Designing a minibinder against a putative superinfection exclusion protein

Target sequence: MNKLKFRVWHVPQIPMPSFNVEVPTYEEAVRLKDALGLYDLFQLEHNVKPDYSNMNGIQVFDYSLSKQDMIDMELEDAWVDFDDEYDLADMIQHMVDTGFISPEYATEHVSPGMIDAGKEVLLNVPGGEIEEQSDQAVADIFRAMVKVQQEERE

Starting binder: GRFRISMSKKDLIKVAEELVEDLEEAKEKTIKFRGRTLRIVVYREKRDGKYIYVIEVYDEDGNLLEEDEVDEEDENQLIKKIVKTVSRVR

Structure prediction before any mutation:
Amino acid sequence: MNKLKFRVWHVPQIPMPSFNVEVPTYEEAVRLKDALGLYDLFQLEHNVKPDYSNMNGIQVFDYSLSKQDMIDMELEDAWVDFDDEYDLADMIQHMVDTGFISPEYATEHVSPGMIDAGKEVLLNVPGGEIEEQSDQAVADIFRAMVKVQQEERE
Amino acid sequence: GRFRISMSKKDLIKVAEELVEDLEEAKEKTIKFRGRTLRIVVYREKRDGKYIYVIEVYDEDGNLLEEDEVDEEDENQLIKKIVKTVSRVR
């Protein structure tokens, strides 16, 4: 059965080809992306490279995209960008709903304990102000869920 | 869900490279991005004896969605700015 997987793409210096690395979790993708960016700066500071024009991002593999879907959407492959964690959660849920990822493999990265922790944070957001605080509320939910995920893996 | 799936930001680099290649006065390109058809226009203006580059992104109806200016003559920085400007379209 399919597992969630992520990819960091990193162009160290435009117009170089992208350096792509698959990782199993979003947290690992963030850490790797940040490290590659810092290494570019280190190389610039120490005269390994002449200037600084990098670009990178994180992608998730969407198992539910057919070849026809990719043709219709003009996609090169099934590695898709997401703008924020809500977009990612929607894509993951879609793959579960359509049977391409088992709920067990989806919850390998989102457990019932993680969901409970996220709900607890959500309950503490002032009801009428969620639009004004949405970025902070999302970040707080994510951090609470990640904390539980790490505890459960120990 | 799936309405937000589109060509990646990585793919936009190639689009931006094509816009910048052999750019003299202006170039444009139409793409599908984030469920929309976008017209990306890049042109050069002379202001106070210096060239600047203007980046404009339009929808199908001709509405300006995003824009930016760069007083940068490095092609790679212009490419990067084009990708960033297009990526702001929601």

All structures and outcomes described here are computed predictions, and none comes from an experiment.

What happens when the starting binder takes asparagine in place of Ser6 and leucine in place of Lys32? The design comes out behind in the prediction, so the parent sequence, the best so far, stays. Ser6 only grazes the target's Leu75, whereas asparagine rests on the target's Met73 and hydrogen bonds to its backbone. Binder position 32 makes no lasting contact either way, and binder Ile5 leaves the target's Leu65. Neither substitution can be blamed individually.

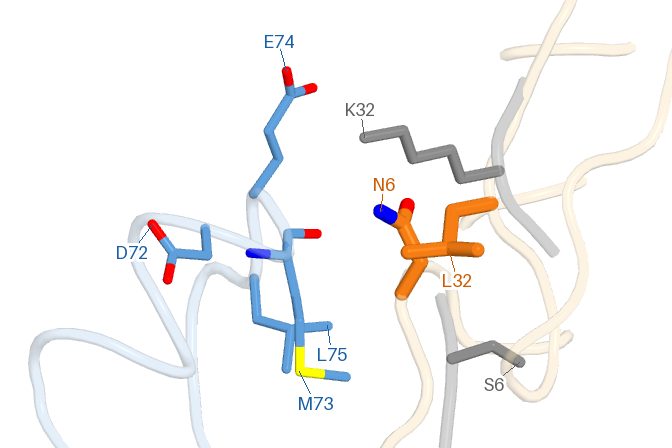
Asparagine in place of Ser6 and leucine in place of Lys32 near target Met73 and Leu75, with old side chains gray, new ones orange and target residues blue. Only one of the repeated predictions is pictured each time, with dashes for its possible hydrogen bonds; a bond that most other predictions lack is treated as absent in the text.

How does the binder fare with lysine in place of Arg2 and isoleucine in place of Lys10? The pair is predicted to be neutral and is not kept. In the opening loop, lysine preserves the salt bridge to target Asp69, trading target His94 for Ser64, Leu65 and Met73. In the first helix, isoleucine lies against target Trp9 and Ser18 as Lys10 does, without placing a positive charge beside target Arg7.

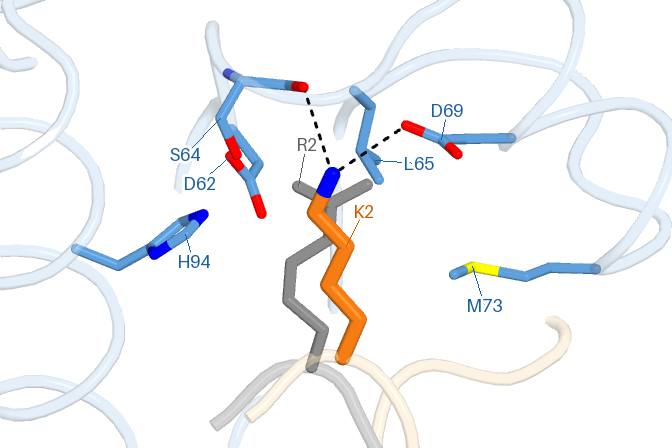
Lysine in place of Arg2, with target Ser64, Leu65, Asp69, Met73 and His94.

What about isoleucine in place of Asp11, in the binder's first helix? Predicted affinity falls, and the parent sequence stands. Aspartate sits near the similarly charged Glu76 of the target, and isoleucine turns that encounter into a packing contact. The contacts do not explain the loss, though a carboxylate may be a poor neighbor for a greasy side chain.

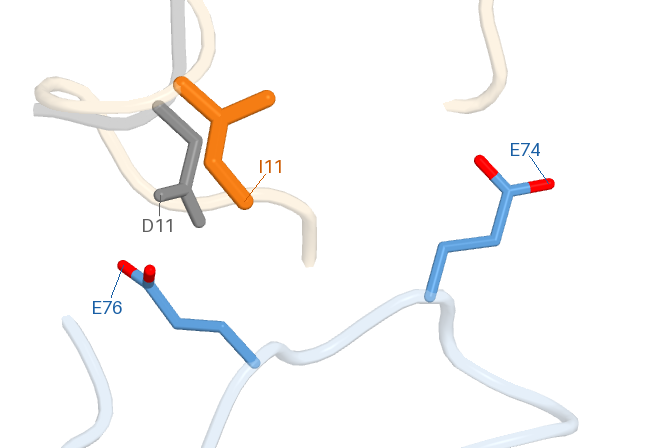
Isoleucine in place of Asp11, with target Glu74 and Glu76.

Does threonine in place of the binder's Lys10 make a difference? Predicted affinity holds steady, and the substitution is set aside. Threonine still touches target Trp9, but gives up Ser18 along with the positive charge near target Arg7. That apparent repulsion seems to cost little.

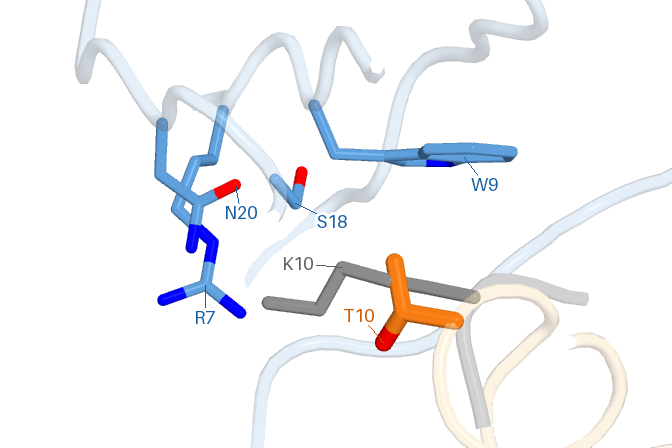
Threonine in place of Lys10, with target Arg7, Trp9, Ser18 and Asn20.

And lysine in place of the binder's Arg2, on its own? The modelled interface is about as good as before, so the parent sequence remains. Lysine keeps the salt bridge to target Asp69 but loses the hydrogen bond and packing with target His94, which suggests that those contacts are dispensable.

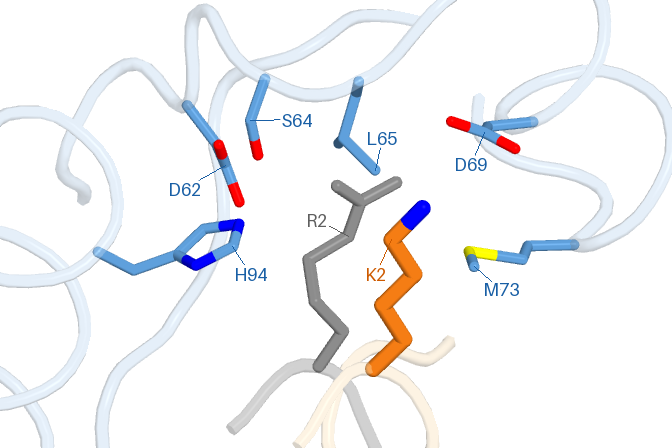
Lysine in place of Arg2, with target Asp69 and His94 among the residues drawn.

Suppose the binder takes arginine in place of Ser8, serine in place of Asn76 and arginine in place of Lys80: what follows? The modelled interface improves, and this design becomes the parent sequence. Ser8, in the loop before the first helix, hardly reaches the target. Arginine, although close to target Arg7, lies against Leu75, forms a salt bridge with Asp77 and hydrogen bonds to the backbone of Trp79.

In the binder's second helix, Ser76 retains the hydrogen bond to the backbone of target Ile14 and adds bonds to Ser53. Binder Arg80 keeps lysine's contacts with target Ile14, Asn54 and Met55 and also leans on Ser53. Any of these substitutions could contribute to the gain.

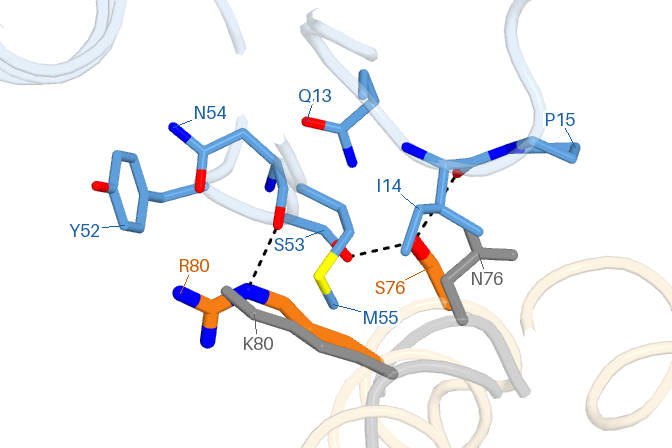
Arginine in place of Lys80 and serine in place of Asn76, with target Ile14, Ser53, Asn54 and Met55.

What does asparagine in place of the binder's Arg2 do? It is expected to enhance affinity and is carried forward. In this parent sequence Arg2 only brushes target His94, and asparagine has no stable contact at all. Binder Arg8, however, gains a salt bridge to target Glu76, so the benefit may be indirect.

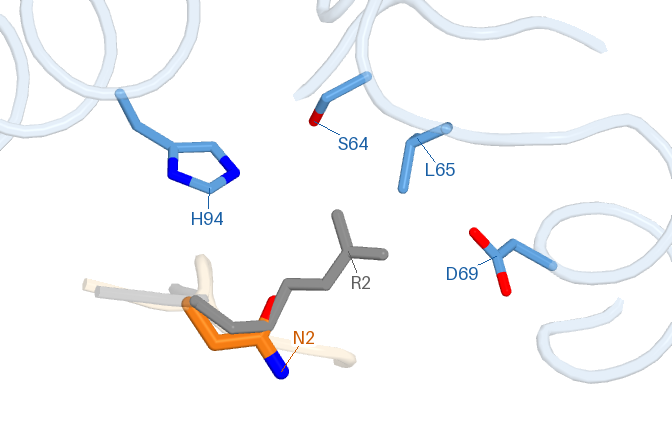
Asparagine in place of Arg2, with target Ser64, Leu65, Asp69 and His94.

How does a binder with isoleucine in place of Arg8 and glutamate in place of Asp11 compare? It comes out far behind in the prediction and is dropped. Asp11 scarcely touches target Leu75, while Arg8 pairs with target Glu76 and Asp77, which isoleucine cannot do. Losing arginine is a plausible cause, but the substitutions come together, and the new complex is too uncertain for its contacts to be read.

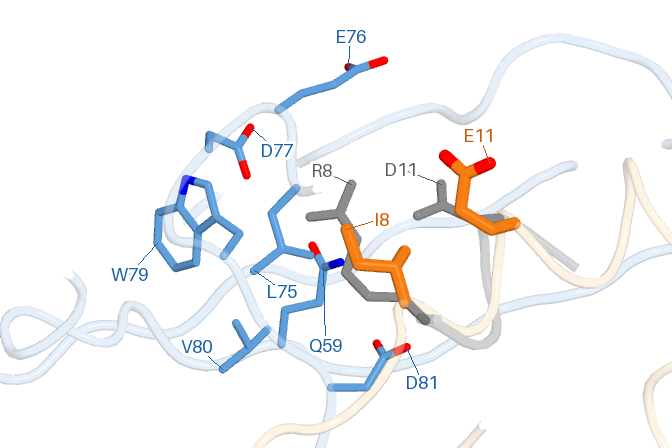
Isoleucine in place of Arg8 and glutamate in place of Asp11, with target Leu75, Glu76, Asp77 and Trp79.

What if the only change to the binder is glutamate in place of Arg8? Predicted affinity falls sharply, and arginine stays. Glutamate still touches target Leu75 and hydrogen bonds to the backbone of Asp81, but the salt bridges and the bond to target Trp79 vanish. Its negative charge also sits beside that of Asp81. This acidic patch appears to prefer a positive partner.

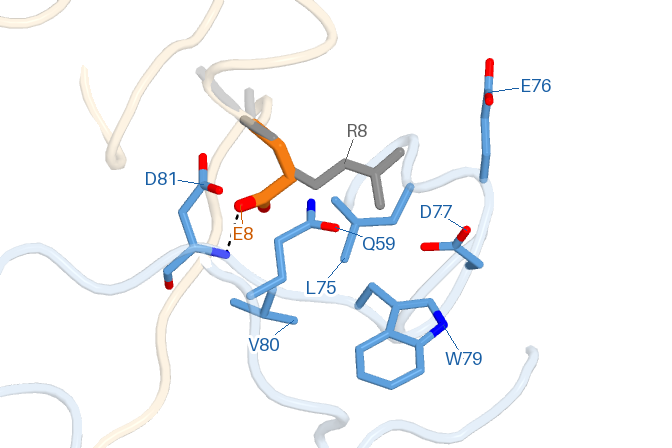
Glutamate in place of Arg8, with target Leu75, Glu76, Asp77, Trp79 and Asp81.

Does leucine in place of the binder's Phe3 matter? It is predicted to be neutral and is not adopted. The phenylalanine ring lies against target Asp90, Met91 and His94, whereas leucine finds no regular partner. That packing apparently adds little.

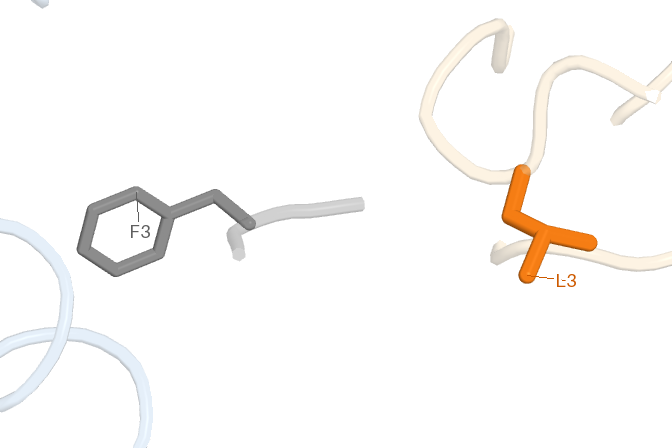
Leucine in place of Phe3, with the old binder overlaid on the new pose and no target residue near enough to draw.

What comes of threonine in place of Gln77, in the binder's second helix? The modelled interface deteriorates, so glutamine is retained. Glutamine hydrogen bonds to the backbone of target Tyr52, while threonine merely skims target Ser53. Both are polar, but threonine is probably too short to make the same bond.

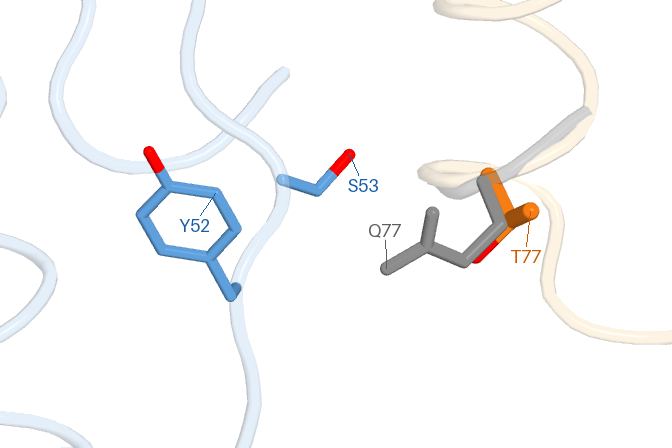
Threonine in place of Gln77, with target Tyr52 and Ser53.

How about arginine in place of Gly1, at the binder's tip? Predicted affinity is essentially unchanged, and the parent sequence stays. Glycine has no persistent contact, while arginine rests on target His94 and hydrogen bonds to it. Once again, touching His94 seems to count for little.

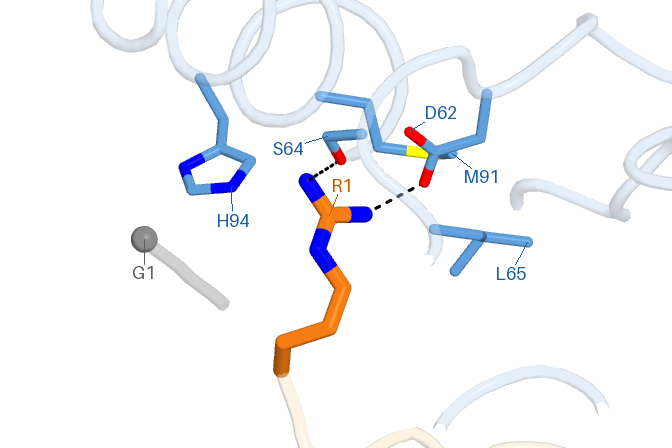
Arginine in place of Gly1 near target Met91 and His94, with the old binder overlaid on the new pose.

Where do glutamine in place of Arg4 and glutamate in place of Asp74 leave the binder? The design comes out behind in the prediction and is discarded. Arg4 lightly touches target Met73 and Asp87, and glutamine brushes only Met73. Glutamate avoids aspartate's unfavorable closeness to target Asp51 but gains no partner. Elsewhere, binder Arg8 loses target Glu76, and binder Ser76 loses hydrogen bonds to target Ile14 and Ser53. These indirect losses may account for the result.

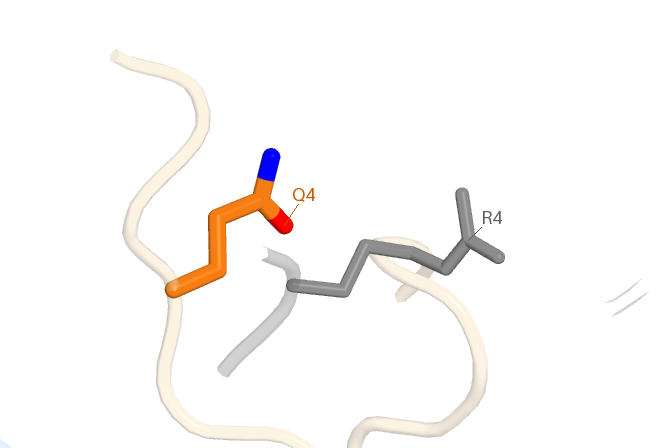
Glutamine in place of Arg4, with the old binder overlaid on the new pose and no target residue within drawing range.

What is the effect on the binder of aspartate in place of Ser76, threonine in place of Gln77 and serine in place of Arg90? Together they are expected to reduce affinity, and none is kept. Aspartate rests on target Pro15 without serine's hydrogen bonds to Ile14 and Ser53. Threonine loses target Tyr52, Ser90 loses the salt bridge to target Asp83, and binder Arg80 no longer bonds to target Asn54. Since threonine alone is already unfavorable, the cost of the other substitutions is unclear.

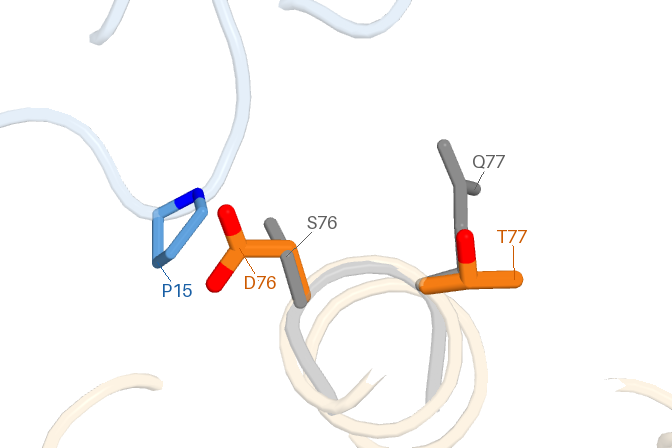
Aspartate in place of Ser76 and threonine in place of Gln77 near target Pro15, with the old binder overlaid on the new pose.

What does the binder do with methionine in place of Arg8 and leucine in place of Lys10? The modelled interface deteriorates greatly, and the parent sequence stands. Methionine lies against target Leu75, Val80 and Asp81 without arginine's polar bonds, while leucine keeps lysine's packing on target Trp9 and Ser18. The binder shifts, and its Lys9 loses target Met55 and Asn56. Given the earlier tolerance at position 10, position 8 is the likelier cause.

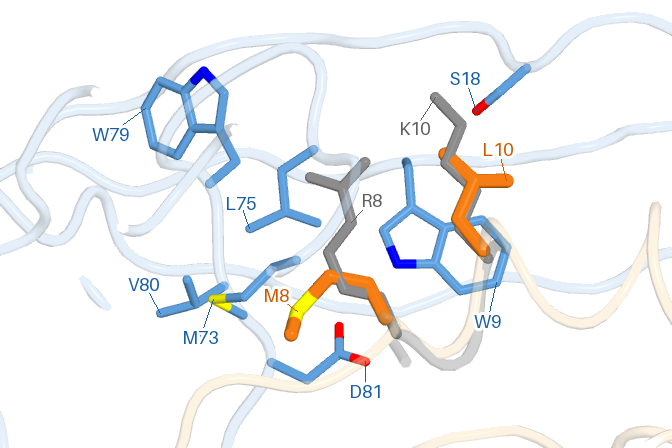
Methionine in place of Arg8 and leucine in place of Lys10, with target Trp9, Ser18, Leu75, Val80 and Asp81.

How do methionine in place of Phe3 and tryptophan in place of Arg34, both in binder loops, perform? The design comes out ahead in the prediction and becomes the parent sequence. Methionine gives up phenylalanine's contacts with target Asp90, Met91 and His94. Tryptophan exchanges a salt bridge to target Asp83 for packing across Asp81, Phe82 and Asp83. Binder Glu17 also meets target Pro15, while binder Arg8 loses target Glu76. The broad indole ring may supply the gain, though it is not tested alone here.

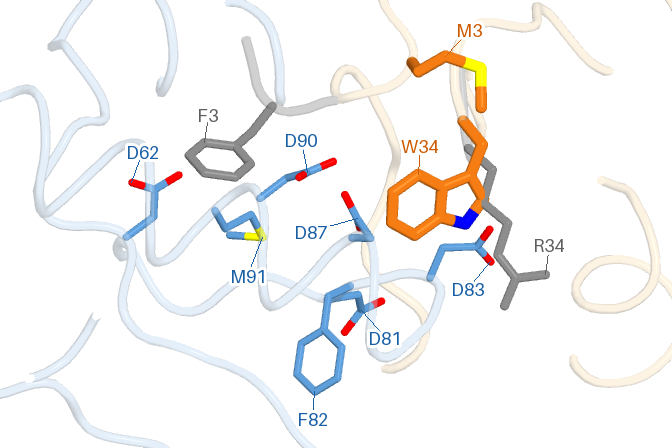
Tryptophan in place of Arg34 and methionine in place of Phe3, with target Asp81, Phe82, Asp83, Asp90 and Met91.

What happens with glutamine in place of the binder's Arg8? It is predicted to be strongly deleterious and is rejected. Glutamine keeps the bond to the backbone of target Trp79 and hydrogen bonds to target Arg7, Gln59 and Asp77, but loses the salt bridge and the packing on Leu75. Binder Arg4 also lets go of target Asp81 and Met91. Hydrogen bonds alone seem unable to replace arginine's charge and reach.

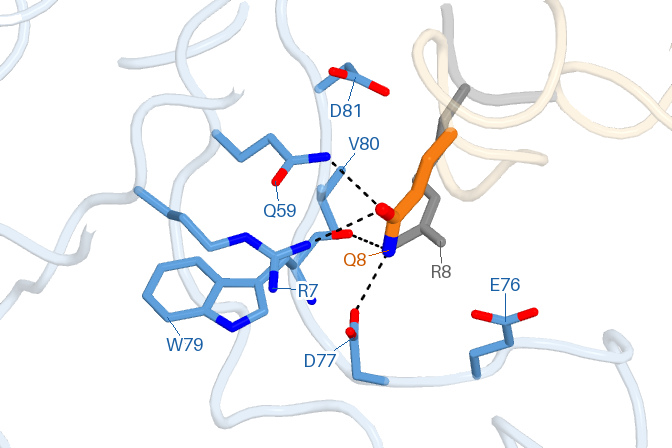
Glutamine in place of Arg8, with target Arg7, Gln59, Asp77 and Trp79.

And leucine in place of the binder's Trp34? Predicted affinity falls steeply, so tryptophan stays. Leucine keeps no dependable hold on the stretch from target Asp81 to Asp83 that the ring covers. Binder Lys9 also loses its bond to target Asn56, and binder Ile13 leaves target Trp9. Hydrophobicity alone appears insufficient, and a side chain probably needs size to reach this surface.

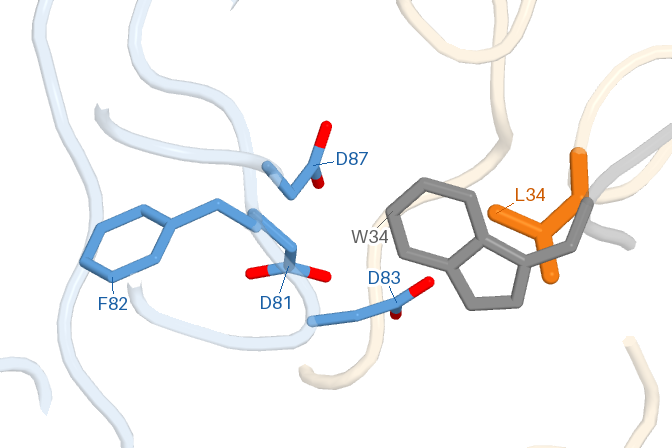
Leucine in place of Trp34, with target Asp81, Phe82, Asp83 and Asp87.

The best design overall therefore carries Asn2, Met3, Arg8, Trp34, Ser76 and Arg80. It comes out far ahead of the starting binder in the prediction, with a confidently modelled interface.

Final binder: GNMRISMRKKDLIKVAEELVEDLEEAKEKTIKFWGRTLRIVVYREKRDGKYIYVIEVYDEDGNLLEEDEVDEEDESQLIRKIVKTVSRVR

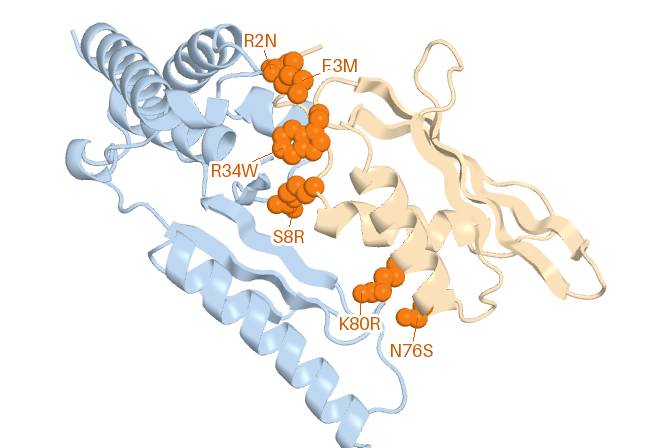
The whole final complex, with the target pale blue, the binder pale orange and side chains that differ from the start as orange spheres.

What, then, does this target want from a binder? The predictions most clearly favor arginine at binder position 8, reaching target Asp77 and the Trp79 backbone, and tryptophan at 34, covering target Asp81 to Asp83. Along the second helix they favor hydrogen bonding to the target's loops: Gln77 to Tyr52 and, with benefits shown only in combination, Ser76 to Ile14 and Ser53, and Arg80 to Asn54.

In the final model, binder Lys9 and Ile13 pack against target Trp9 and Met55, binder Ile79 against target Ile14, and binder Val83 against target Met55, although none is varied. Binder Arg4 and Arg90 add salt bridges to target Asp87 and Asp83. Binder positions 1, 3 and 10 appear tolerant, and asparagine is preferred at 2.

The predictions argue against an acidic or uncharged replacement for binder Arg8, leucine at 34, threonine at 77 and isoleucine at 11. They offer no reward simply for reaching target His94 or removing a like-charge neighbor.